Biochemist: Which surface does this 68-residue minibinder cover on the target, the autoproteolytic subunit of the bacterial translesion DNA polymerase V? These are the two chains we start from.
Target sequence: MRHPVPLTIDRPVLVSAVLVRVPAGFPSPAQDSFDDGRIDLNEVLIRDVTSTYAFRVTGDSMEGAGIYHGDEILVDRSITPKHGDVVIAVYDDEFTVKRLHVHDHGVVLHAENPAYPDITIPSMTQLQVWGVVTYSIHHVHSRKLH
Starting binder sequence: MEIDVYLRASDTIELIRRLKEAGVDAYVIPEVGFVGEEIEVTIIILNPERDEPIVERILEEIEREANQ

Predicted structure:
């Protein structure tokens, strides 16, 4: 069983780079690197390992943002949240993932699914934004034990 | 070693804080999006011979404090 990419990693997670041919109409890049470099996923995905956490998503409230049930999302606590960010917030002692809308008259936690109502909060001081979502890791292959 | 527990968001935040303070080698992966009082939190202990007793003590402390 493969575990999610850990948030606290002592060494790089290396994957081999794969040259992907594009469909007709694009030039193929030359395969010219003898050390076809490995991609350090920690370097790509994690700016600060001490402030980055993974959450497992349940439900469908953020599908319009490309965040689906069963995905892992990476959350960076070092980023100051701003209007338009997807955030992990604590509301009524529950974690929630929503798009943050900051207005002159308050803050709205907006679901990216029209079936879910907005949550309006009178001021940012009444909202605990725990961290900013930076990536979603979507599982396109079914997780089955073999 | 993997442990699944059910915690409120505040207790999950406290767990993360205490595991970091104790120097435990673990990943903490909470659920988000579930409507309910507690969520599933997966704890993956990387060095269970050393750290499993520490993780269990911290979880017991948090659960005891939550029942006050």
């Amino acid at each position: 069983m493969r575990h999610p990419v850990p948030l606290t990693i002592d060494r790089p997670v290396l994957v081999s780079a794969v040259l992907v041919r594009v469909p007709a109409g694009f030039p193929s890049p030359a395969q010219d690197s003898f050390d076809d470099g490995r991609i350090d996923l920690n370097e790509v995905l994690i700016r600060d390992v001490t402030s980055t956490y993974a959450f497992r998503v349940t439900g469908d409230s953020m599908e319009g943002a490309g965040i689906y049930h069963g995905d892992e999302i990476l959350v960076d606590r070092s980023i100051t949240p701003k209007h338009g960010d997807v955030v992990i917030a604590v509301y009524d002692d529950e974690f929630t993932v929503k798009r943050l809308h900051v207005h002159d008259h308050g803050v709205v936690l907006h679901a990216e699914n029209p079936a879910y109502p907005d949550i309006t909060i009178p001021s940012m001081t009444q909202l605990q934004v725990w961290g900013v979502v930076t990536y979603s890791i979507h599982h396109v292959h079914s997780r089955k034990l073999h | 070693m993997e442990i699944d527990v059910y915690l409120r968001a505040s207790d999950t935040i406290e767990l993360i804080r205490r595991l970091k303070e104790a120097g435990v080698d673990a990943y903490v992966i909470p659920e988000v999006g579930f409507v309910g009082e507690e969520i599933e939190v997966t704890i993956i202990i990387l060095n269970p011979e050393r750290d499993e007793p520490i993780v269990e003590r911290i979880l017991e402390e948090i659960e005891r404090e939550a029942n006050q």

Structural biologist: It covers a mostly greasy sheet face with charged edges. The target's Phe55, Ile88, Val90, Phe95, Val97 and Trp130 form the greasy part, Asp93 and Glu94 an acidic edge, and Arg56 a basic spot. The binder's second strand runs beside the target's Ala54 to Thr58, where Pro30 and Val32 make backbone hydrogen bonds. Its first helix sets Ala9, Thr12, Ile13 and Ile16 over the greasy patch, Ser10 hydrogen-bonds to Asp93, and Lys20 reaches Thr50 and Tyr53. Every structure and binding effect we discuss is a model's prediction, not a laboratory result.

Biochemist: Take isoleucine in place of Pro30, in the second strand, with methionine in place of Gly33, in the loop after it. How does that variant fare?

Structural biologist: It scores far below the parent sequence, which stays as it was. In the parent, Pro30 lies on the target's Phe55 and pairs through its backbone with Arg56, while Gly33 only grazes Thr58. The variant has no reliable predicted placement, so its contacts can't be read. Methionine's bulk in glycine's place may be part of the problem, but the two replacements aren't separated.

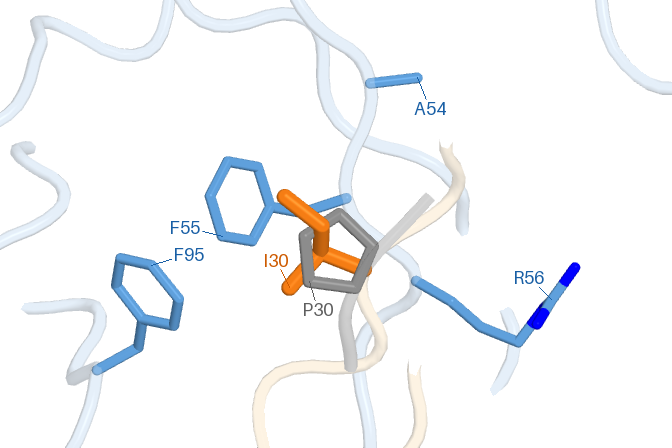
Isoleucine in place of Pro30 (orange; old side chain gray), laid onto the earlier design's pose, with the target's Ala54, Phe55, Arg56 and Phe95 in blue. Only one of the repeated predictions is pictured each time, with dashes for its possible hydrogen bonds; some don't hold up in repeat predictions, and the text doesn't count them.

Biochemist: Next, tyrosine in place of Phe34 and arginine in place of Glu37, both in loops.

Structural biologist: Predicted binding is improved, and both replacements join the parent sequence. Residue 34 keeps its backbone hydrogen bond to the target's Thr58, and its side chain now also rests on Thr58, Gly59 and His69. Residue 37 stays at the fringe of Asp93 and Glu94. The wider contact at 34 may contribute, though the pair was only tried together.

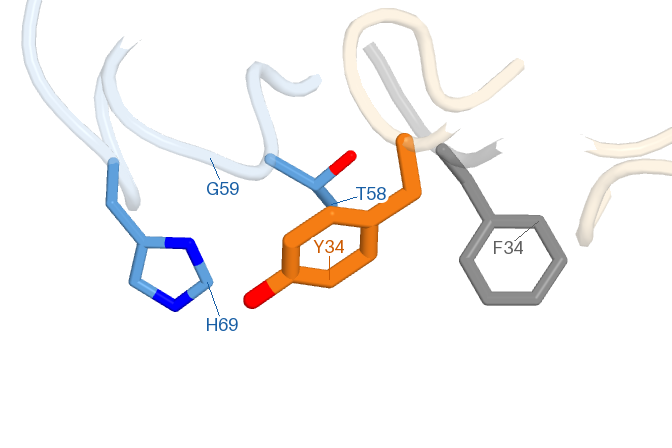
Tyrosine in place of Phe34, with the target's Thr58, Gly59 and His69.

Biochemist: On that new parent, what about leucine in place of Gly33 and asparagine in place of Arg37?

Structural biologist: A large predicted loss, so neither is kept. Gly33 had only a slight touch on the target's Thr58, and Arg37 a slight one on Asp93 and Glu94. With both changed, the model can't place the binder with confidence. Leucine, like methionine before it, puts a bulky side chain where glycine has none, which may be what the loop can't accommodate.

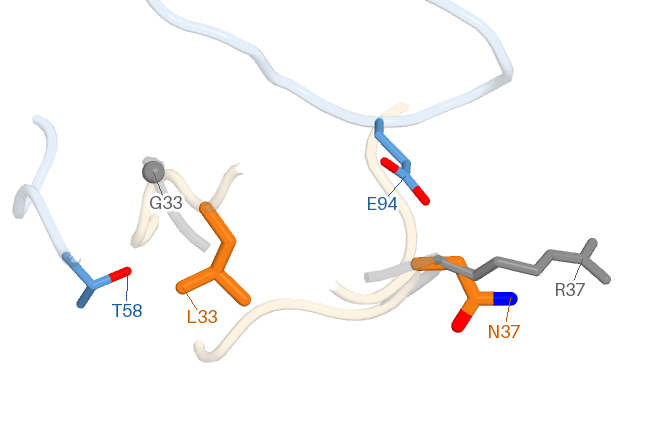
Leucine in place of Gly33 and asparagine in place of Arg37, with the target's Thr58 and Glu94.

Biochemist: Now arginine in place of Tyr27, in the second strand, and glutamate in place of Thr42, in the third.

Structural biologist: This variant scores above the parent sequence, and both replacements are carried forward. Tyr27 lay on the target's Thr8, whereas Arg27 holds nothing steadily here. Thr42's hydrogen bond to the target's Arg56 becomes a salt bridge from Glu42, while Lys20 loses its hydrogen bond to Tyr53. With gains and losses mixed, the contacts don't show where the improvement comes from.

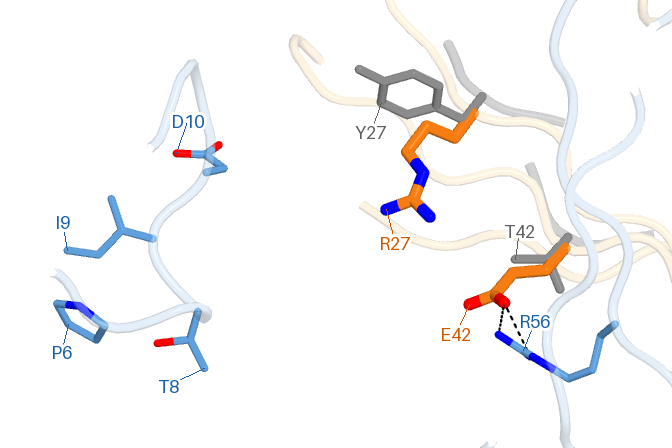
Arginine in place of Tyr27 and glutamate in place of Thr42, with the target's Pro6, Thr8, Ile9, Asp10 and Arg56.

Biochemist: Try isoleucine in place of Val5, in the first strand, along with threonine in place of Glu42.

Structural biologist: Predicted binding is essentially unchanged, and the parent sequence stands. Residue 5 has no steady contact with the target before or after. At 42, the salt bridge to the target's Arg56 goes back to a hydrogen bond. Threonine can still pair with Arg56 through its hydroxyl, which may be enough.

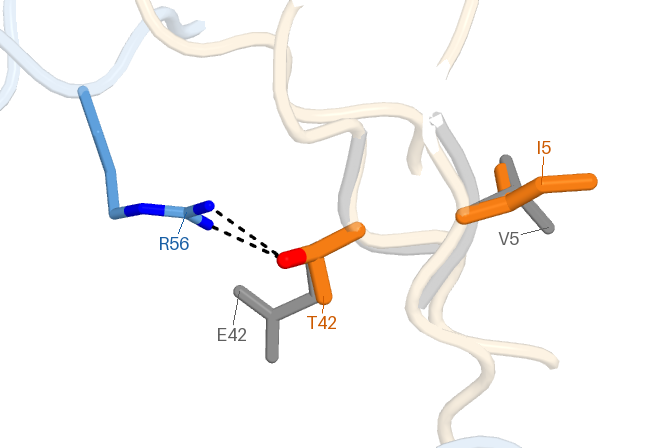
Threonine in place of Glu42 and isoleucine in place of Val5, with the old binder laid onto the new pose and the target's Arg56 shown.

Biochemist: And the same threonine in place of Glu42, this time with glutamine in place of Glu2?

Structural biologist: Again there is no real difference from the parent, which is retained. Residue 2 doesn't touch the target in either form. Thr42 hydrogen-bonds to the target's Arg56, and the binder's Glu31 and Glu40 now form salt bridges with it. Those neighboring acids may make up for the charge lost at 42.

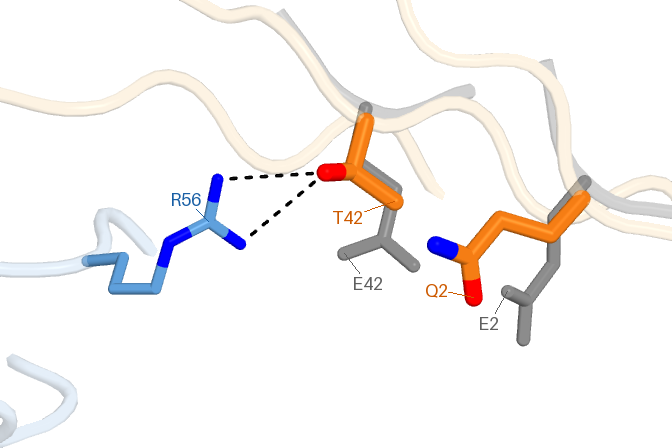
Threonine in place of Glu42 and glutamine in place of Glu2, with the target's Arg56.

Biochemist: What if isoleucine replaces Val5 while alanine replaces Asp11, in the first helix?

Structural biologist: That is expected to hurt badly, and the parent sequence doesn't change. Neither Val5 nor Asp11 steadily touches the target, yet the variant loses its confident placement. Isoleucine at 5 was tolerated beside another replacement, so suspicion falls on losing Asp11. The contacts don't say why; a role within the binder's own fold is possible.

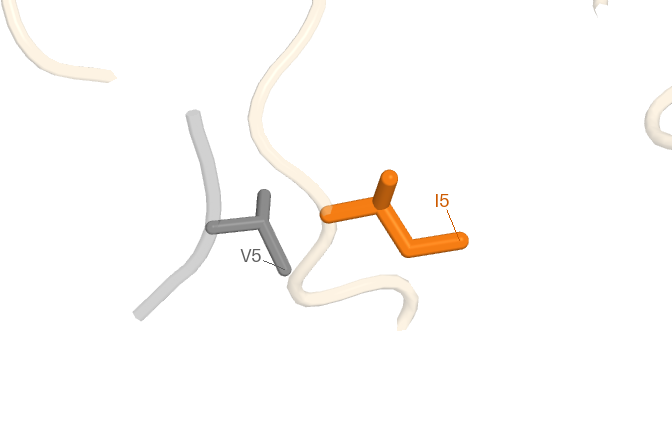
Isoleucine in place of Val5; no target residue is close enough to be drawn.

Biochemist: Glutamine in place of Glu2, then, with alanine in place of Val24, in a loop?

Structural biologist: A predicted gain, and both replacements enter the parent sequence. Neither position steadily meets the target before or after, so the interface offers no explanation. Glutamine at 2 made no visible difference in its earlier pairing, which hints at Ala24 without proving it.

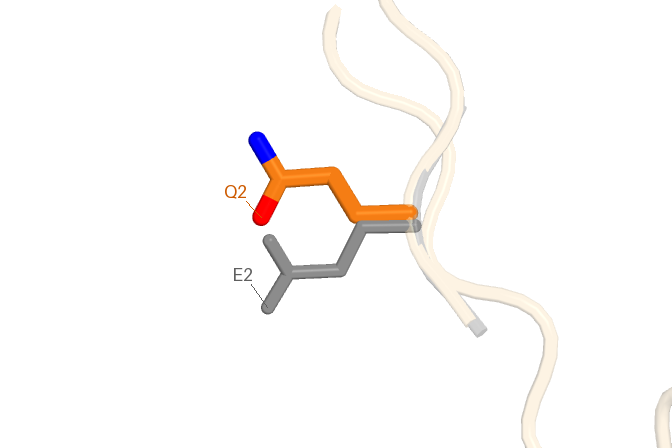
Glutamine in place of Glu2; no target residue is close enough to be drawn.

Biochemist: Consider isoleucine in place of Pro30 with proline in place of Val35, a loop residue.

Structural biologist: It scores below the parent, so both are dropped. Ile30 still lies on the target's Phe55 and pairs with Arg56, and it adds Phe95 and a backbone bond to Ala54. Residue 35 just brushes Glu94 either way. Elsewhere, though, Ile29 comes off Phe55 and Val32 loses one of its backbone bonds to Thr58. Those losses may matter more than the new contacts.

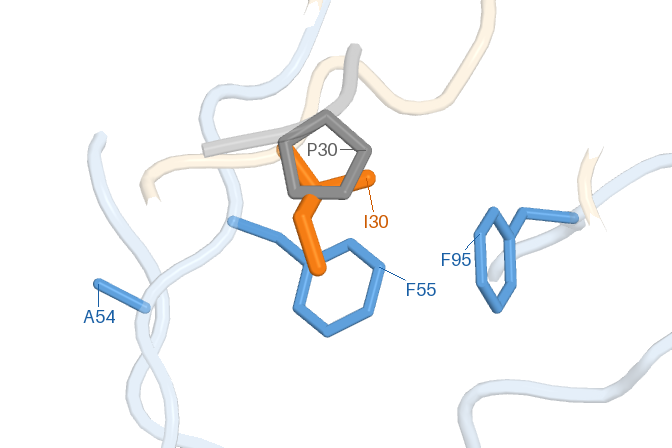
Isoleucine in place of Pro30, with the target's Ala54, Phe55 and Phe95.

Biochemist: Now alanine in place of Val32, in the second strand, and lysine in place of Val35.

Structural biologist: Predicted binding is reduced, and the parent sequence holds. Ala32 keeps its backbone bonds to the target's Arg56 and Thr58 and its contact with Phe55, but no longer reaches Ile88, Phe95, Thr96 or Val97. Lys35 gains a salt bridge with Glu94. The smaller side chain probably gives up more greasy contact than the new charge pair returns.

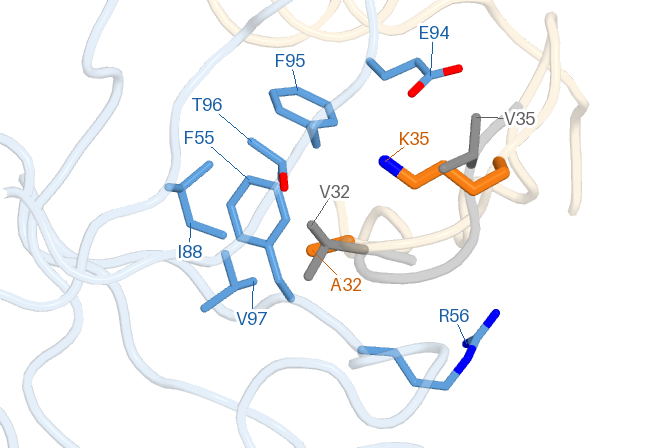
Alanine in place of Val32 and lysine in place of Val35, with the target's Phe55, Arg56, Ile88, Glu94, Phe95, Thr96 and Val97.

Biochemist: In the first helix, lysine in place of Ala9 and methionine in place of Lys20?

Structural biologist: The variant falls far below the parent sequence, which is kept. Ala9 sits against the target's Val90, Glu94 and Phe95, while the side chain of Lys20 hydrogen-bonds to Tyr53 and to the backbone of Thr50. No trustworthy pose remains to compare. A long, charged side chain may suit poorly the spot alanine fills, and methionine lacks lysine's charged amine; either could be to blame.

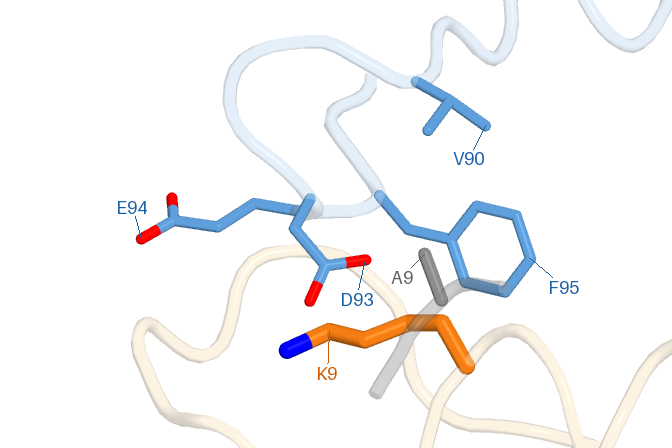
Lysine in place of Ala9, with the target's Val90, Asp93, Glu94 and Phe95.

Biochemist: Back in the loop, phenylalanine in place of Tyr34 and lysine in place of Gly36.

Structural biologist: The prediction hardly moves, so the parent sequence remains. Phe34 keeps the backbone bond to the target's Thr58 and the contact with Thr58 and Gly59, losing only His69. Residue 36 still just skims Glu94. An aromatic ring at 34 may matter more than its hydroxyl, unless Lys36 masks a small cost.

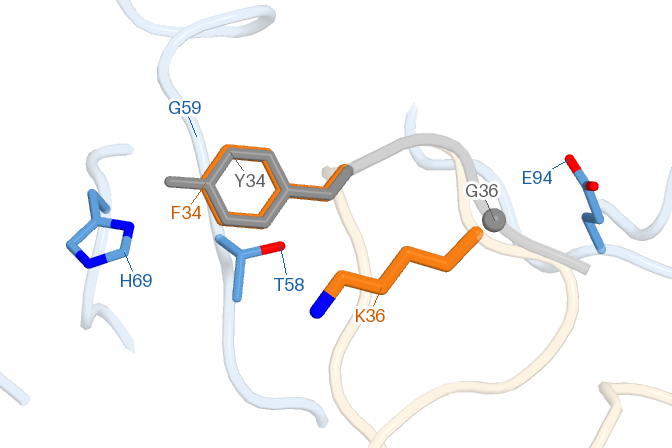
Phenylalanine in place of Tyr34 and lysine in place of Gly36, with the target's Thr58, Gly59, His69 and Glu94.

Biochemist: How about asparagine in place of Tyr34, with histidine in place of Ile13, in the first helix?

Structural biologist: A predicted loss, and neither is adopted. Asn34 retains the backbone bond to the target's Thr58 but none of the side-chain packing. His13 trades Ile13's contacts with Phe95 and Trp130 for a hydrogen bond to Trp130. Both replacements put a more polar group where a largely nonpolar one had packed, which may explain the drop, in shares we can't assign.

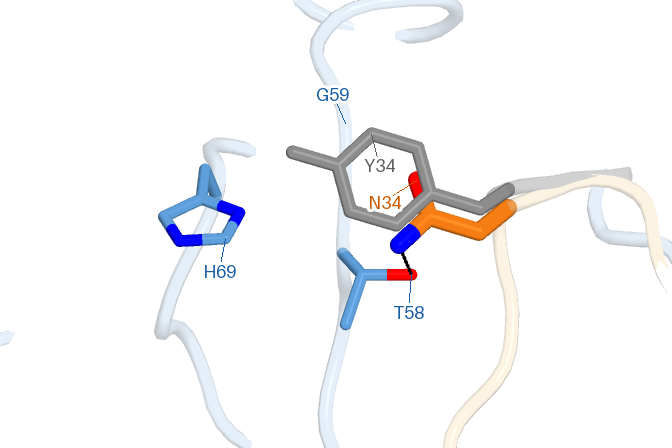
Asparagine in place of Tyr34, with the target's Thr58, Gly59 and His69.

Biochemist: Then leucine in place of Arg27 and isoleucine in place of Pro30, both in the second strand.

Structural biologist: Predicted binding is much reduced, so the parent sequence is unaltered. In the current parent, Arg27 rests on the target's Ile9; Leu27 holds nothing steadily. Ile30 keeps Phe55 and the backbone pairing with Arg56, and adds Phe95. But the whole pose shifts: Ile29 leaves Phe55, and Tyr34 leaves Thr58 for Ser61 and Thr96. That displacement likely accounts for much of the loss, whichever replacement causes it.

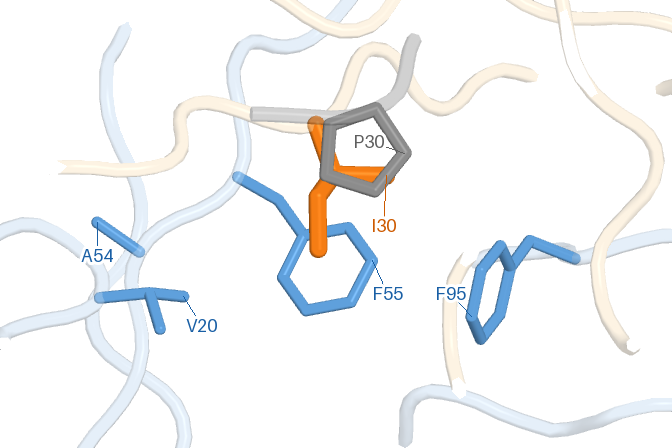
Isoleucine in place of Pro30, with the target's Val20, Ala54, Phe55 and Phe95.

Biochemist: And lysine in place of Arg27 with alanine in place of Pro30?

Structural biologist: This too lands far below the parent sequence, which carries on. Lys27 keeps the positive charge but rests on the target's Pro6 instead of Ile9. Ala30 preserves the contact with Phe55 and the backbone pairing with Arg56. Meanwhile Ile29 loses Phe55, and Tyr34 loses its packing on Thr58 and His69. Less packing overall fits the direction, though perhaps not the full size, of the drop.

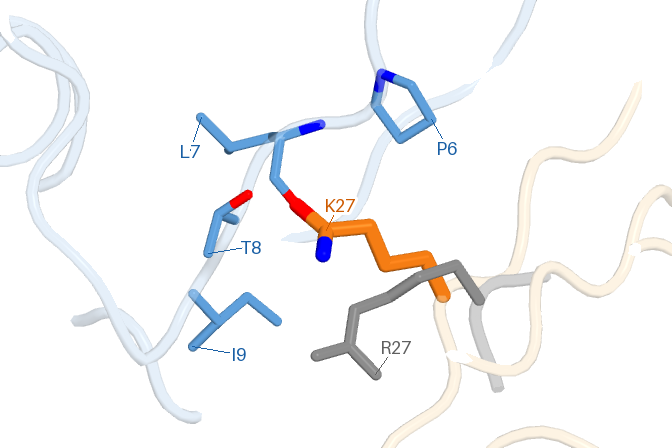
Lysine in place of Arg27, with the target's Pro6, Leu7, Thr8 and Ile9.

Biochemist: Lysine in place of Thr12 and methionine in place of Ile13, neighbors in the first helix?

Structural biologist: Expected to hurt severely, so the parent sequence keeps both original residues. Thr12 lies on the target's Phe95, and Ile13 on Phe95 and Trp130. The variant yields no dependable pose. Placing lysine's charge against an aromatic, greasy patch may be unfavorable, but the methionine could share the blame.

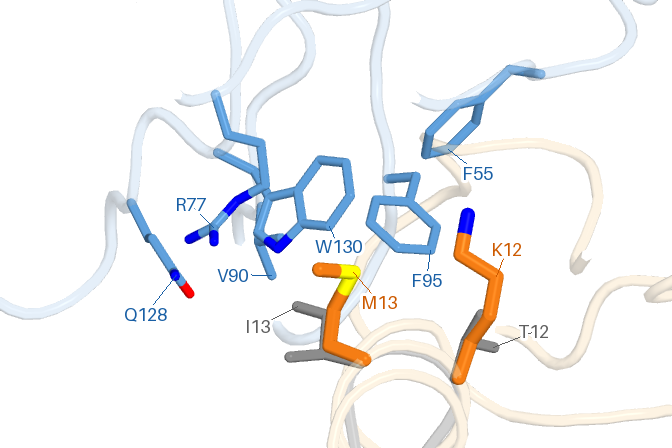
Methionine in place of Ile13 and lysine in place of Thr12, laid onto the earlier design's pose, with the target's Phe55, Arg77, Val90, Phe95, Gln128 and Trp130.

Biochemist: Which sequence is the overall best, then?

Structural biologist: The parent sequence as it now stands, with Gln2, Ala24, Arg27, Tyr34, Arg37 and Glu42. It is predicted to bind far better than the starting design, in a confidently modeled pose.
Final binder sequence: MQIDVYLRASDTIELIRRLKEAGADARVIPEVGYVGREIEVEIIILNPERDEPIVERILEEIEREANQ

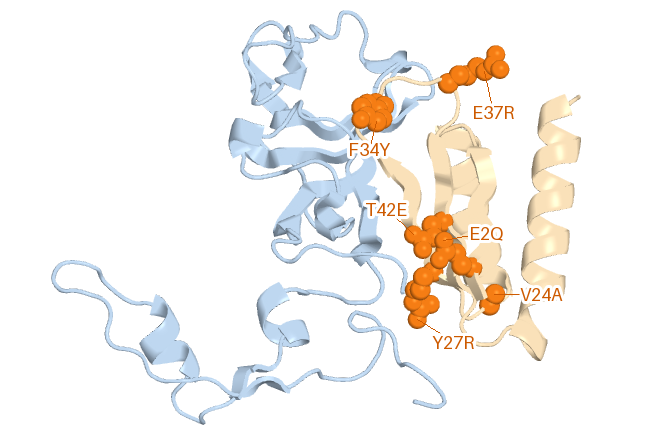
The whole final complex, target pale blue and binder pale orange, with the side chains that differ from the start as orange spheres.

Biochemist: So what does this target want from a binder?

Structural biologist: The predictions favor a greasy, well-fitted core. Val32 should stay large enough to reach Phe55, Ile88, Phe95 and Val97, and position 13 favors isoleucine over histidine or methionine. Ala9 and Thr12 are best left small and uncharged beside Phe95. Around that core, Ser10 meets Asp93 and Lys20 meets Thr50 and Tyr53.

In the second strand, the predictions favor keeping Pro30: isoleucine and alanine there always came with a loss, even when the backbone pairing survived. Arg27 looks preferable to leucine or lysine, but those were tried only alongside changes at 30. Gly33 should stay glycine, since both bulky replacements coincided with collapse of the pose. An aromatic ring suits 34, and 42 accepts threonine or glutamate facing Arg56.

Avoid trading greasy contact for a lone new charge pair, as at 32 and 35. And don't assume that residues away from the target are free to change: Asp11 seems to matter, while 2 and 5 look tolerant. Most of these replacements were tried in pairs, so each lesson is a lean, not a rule.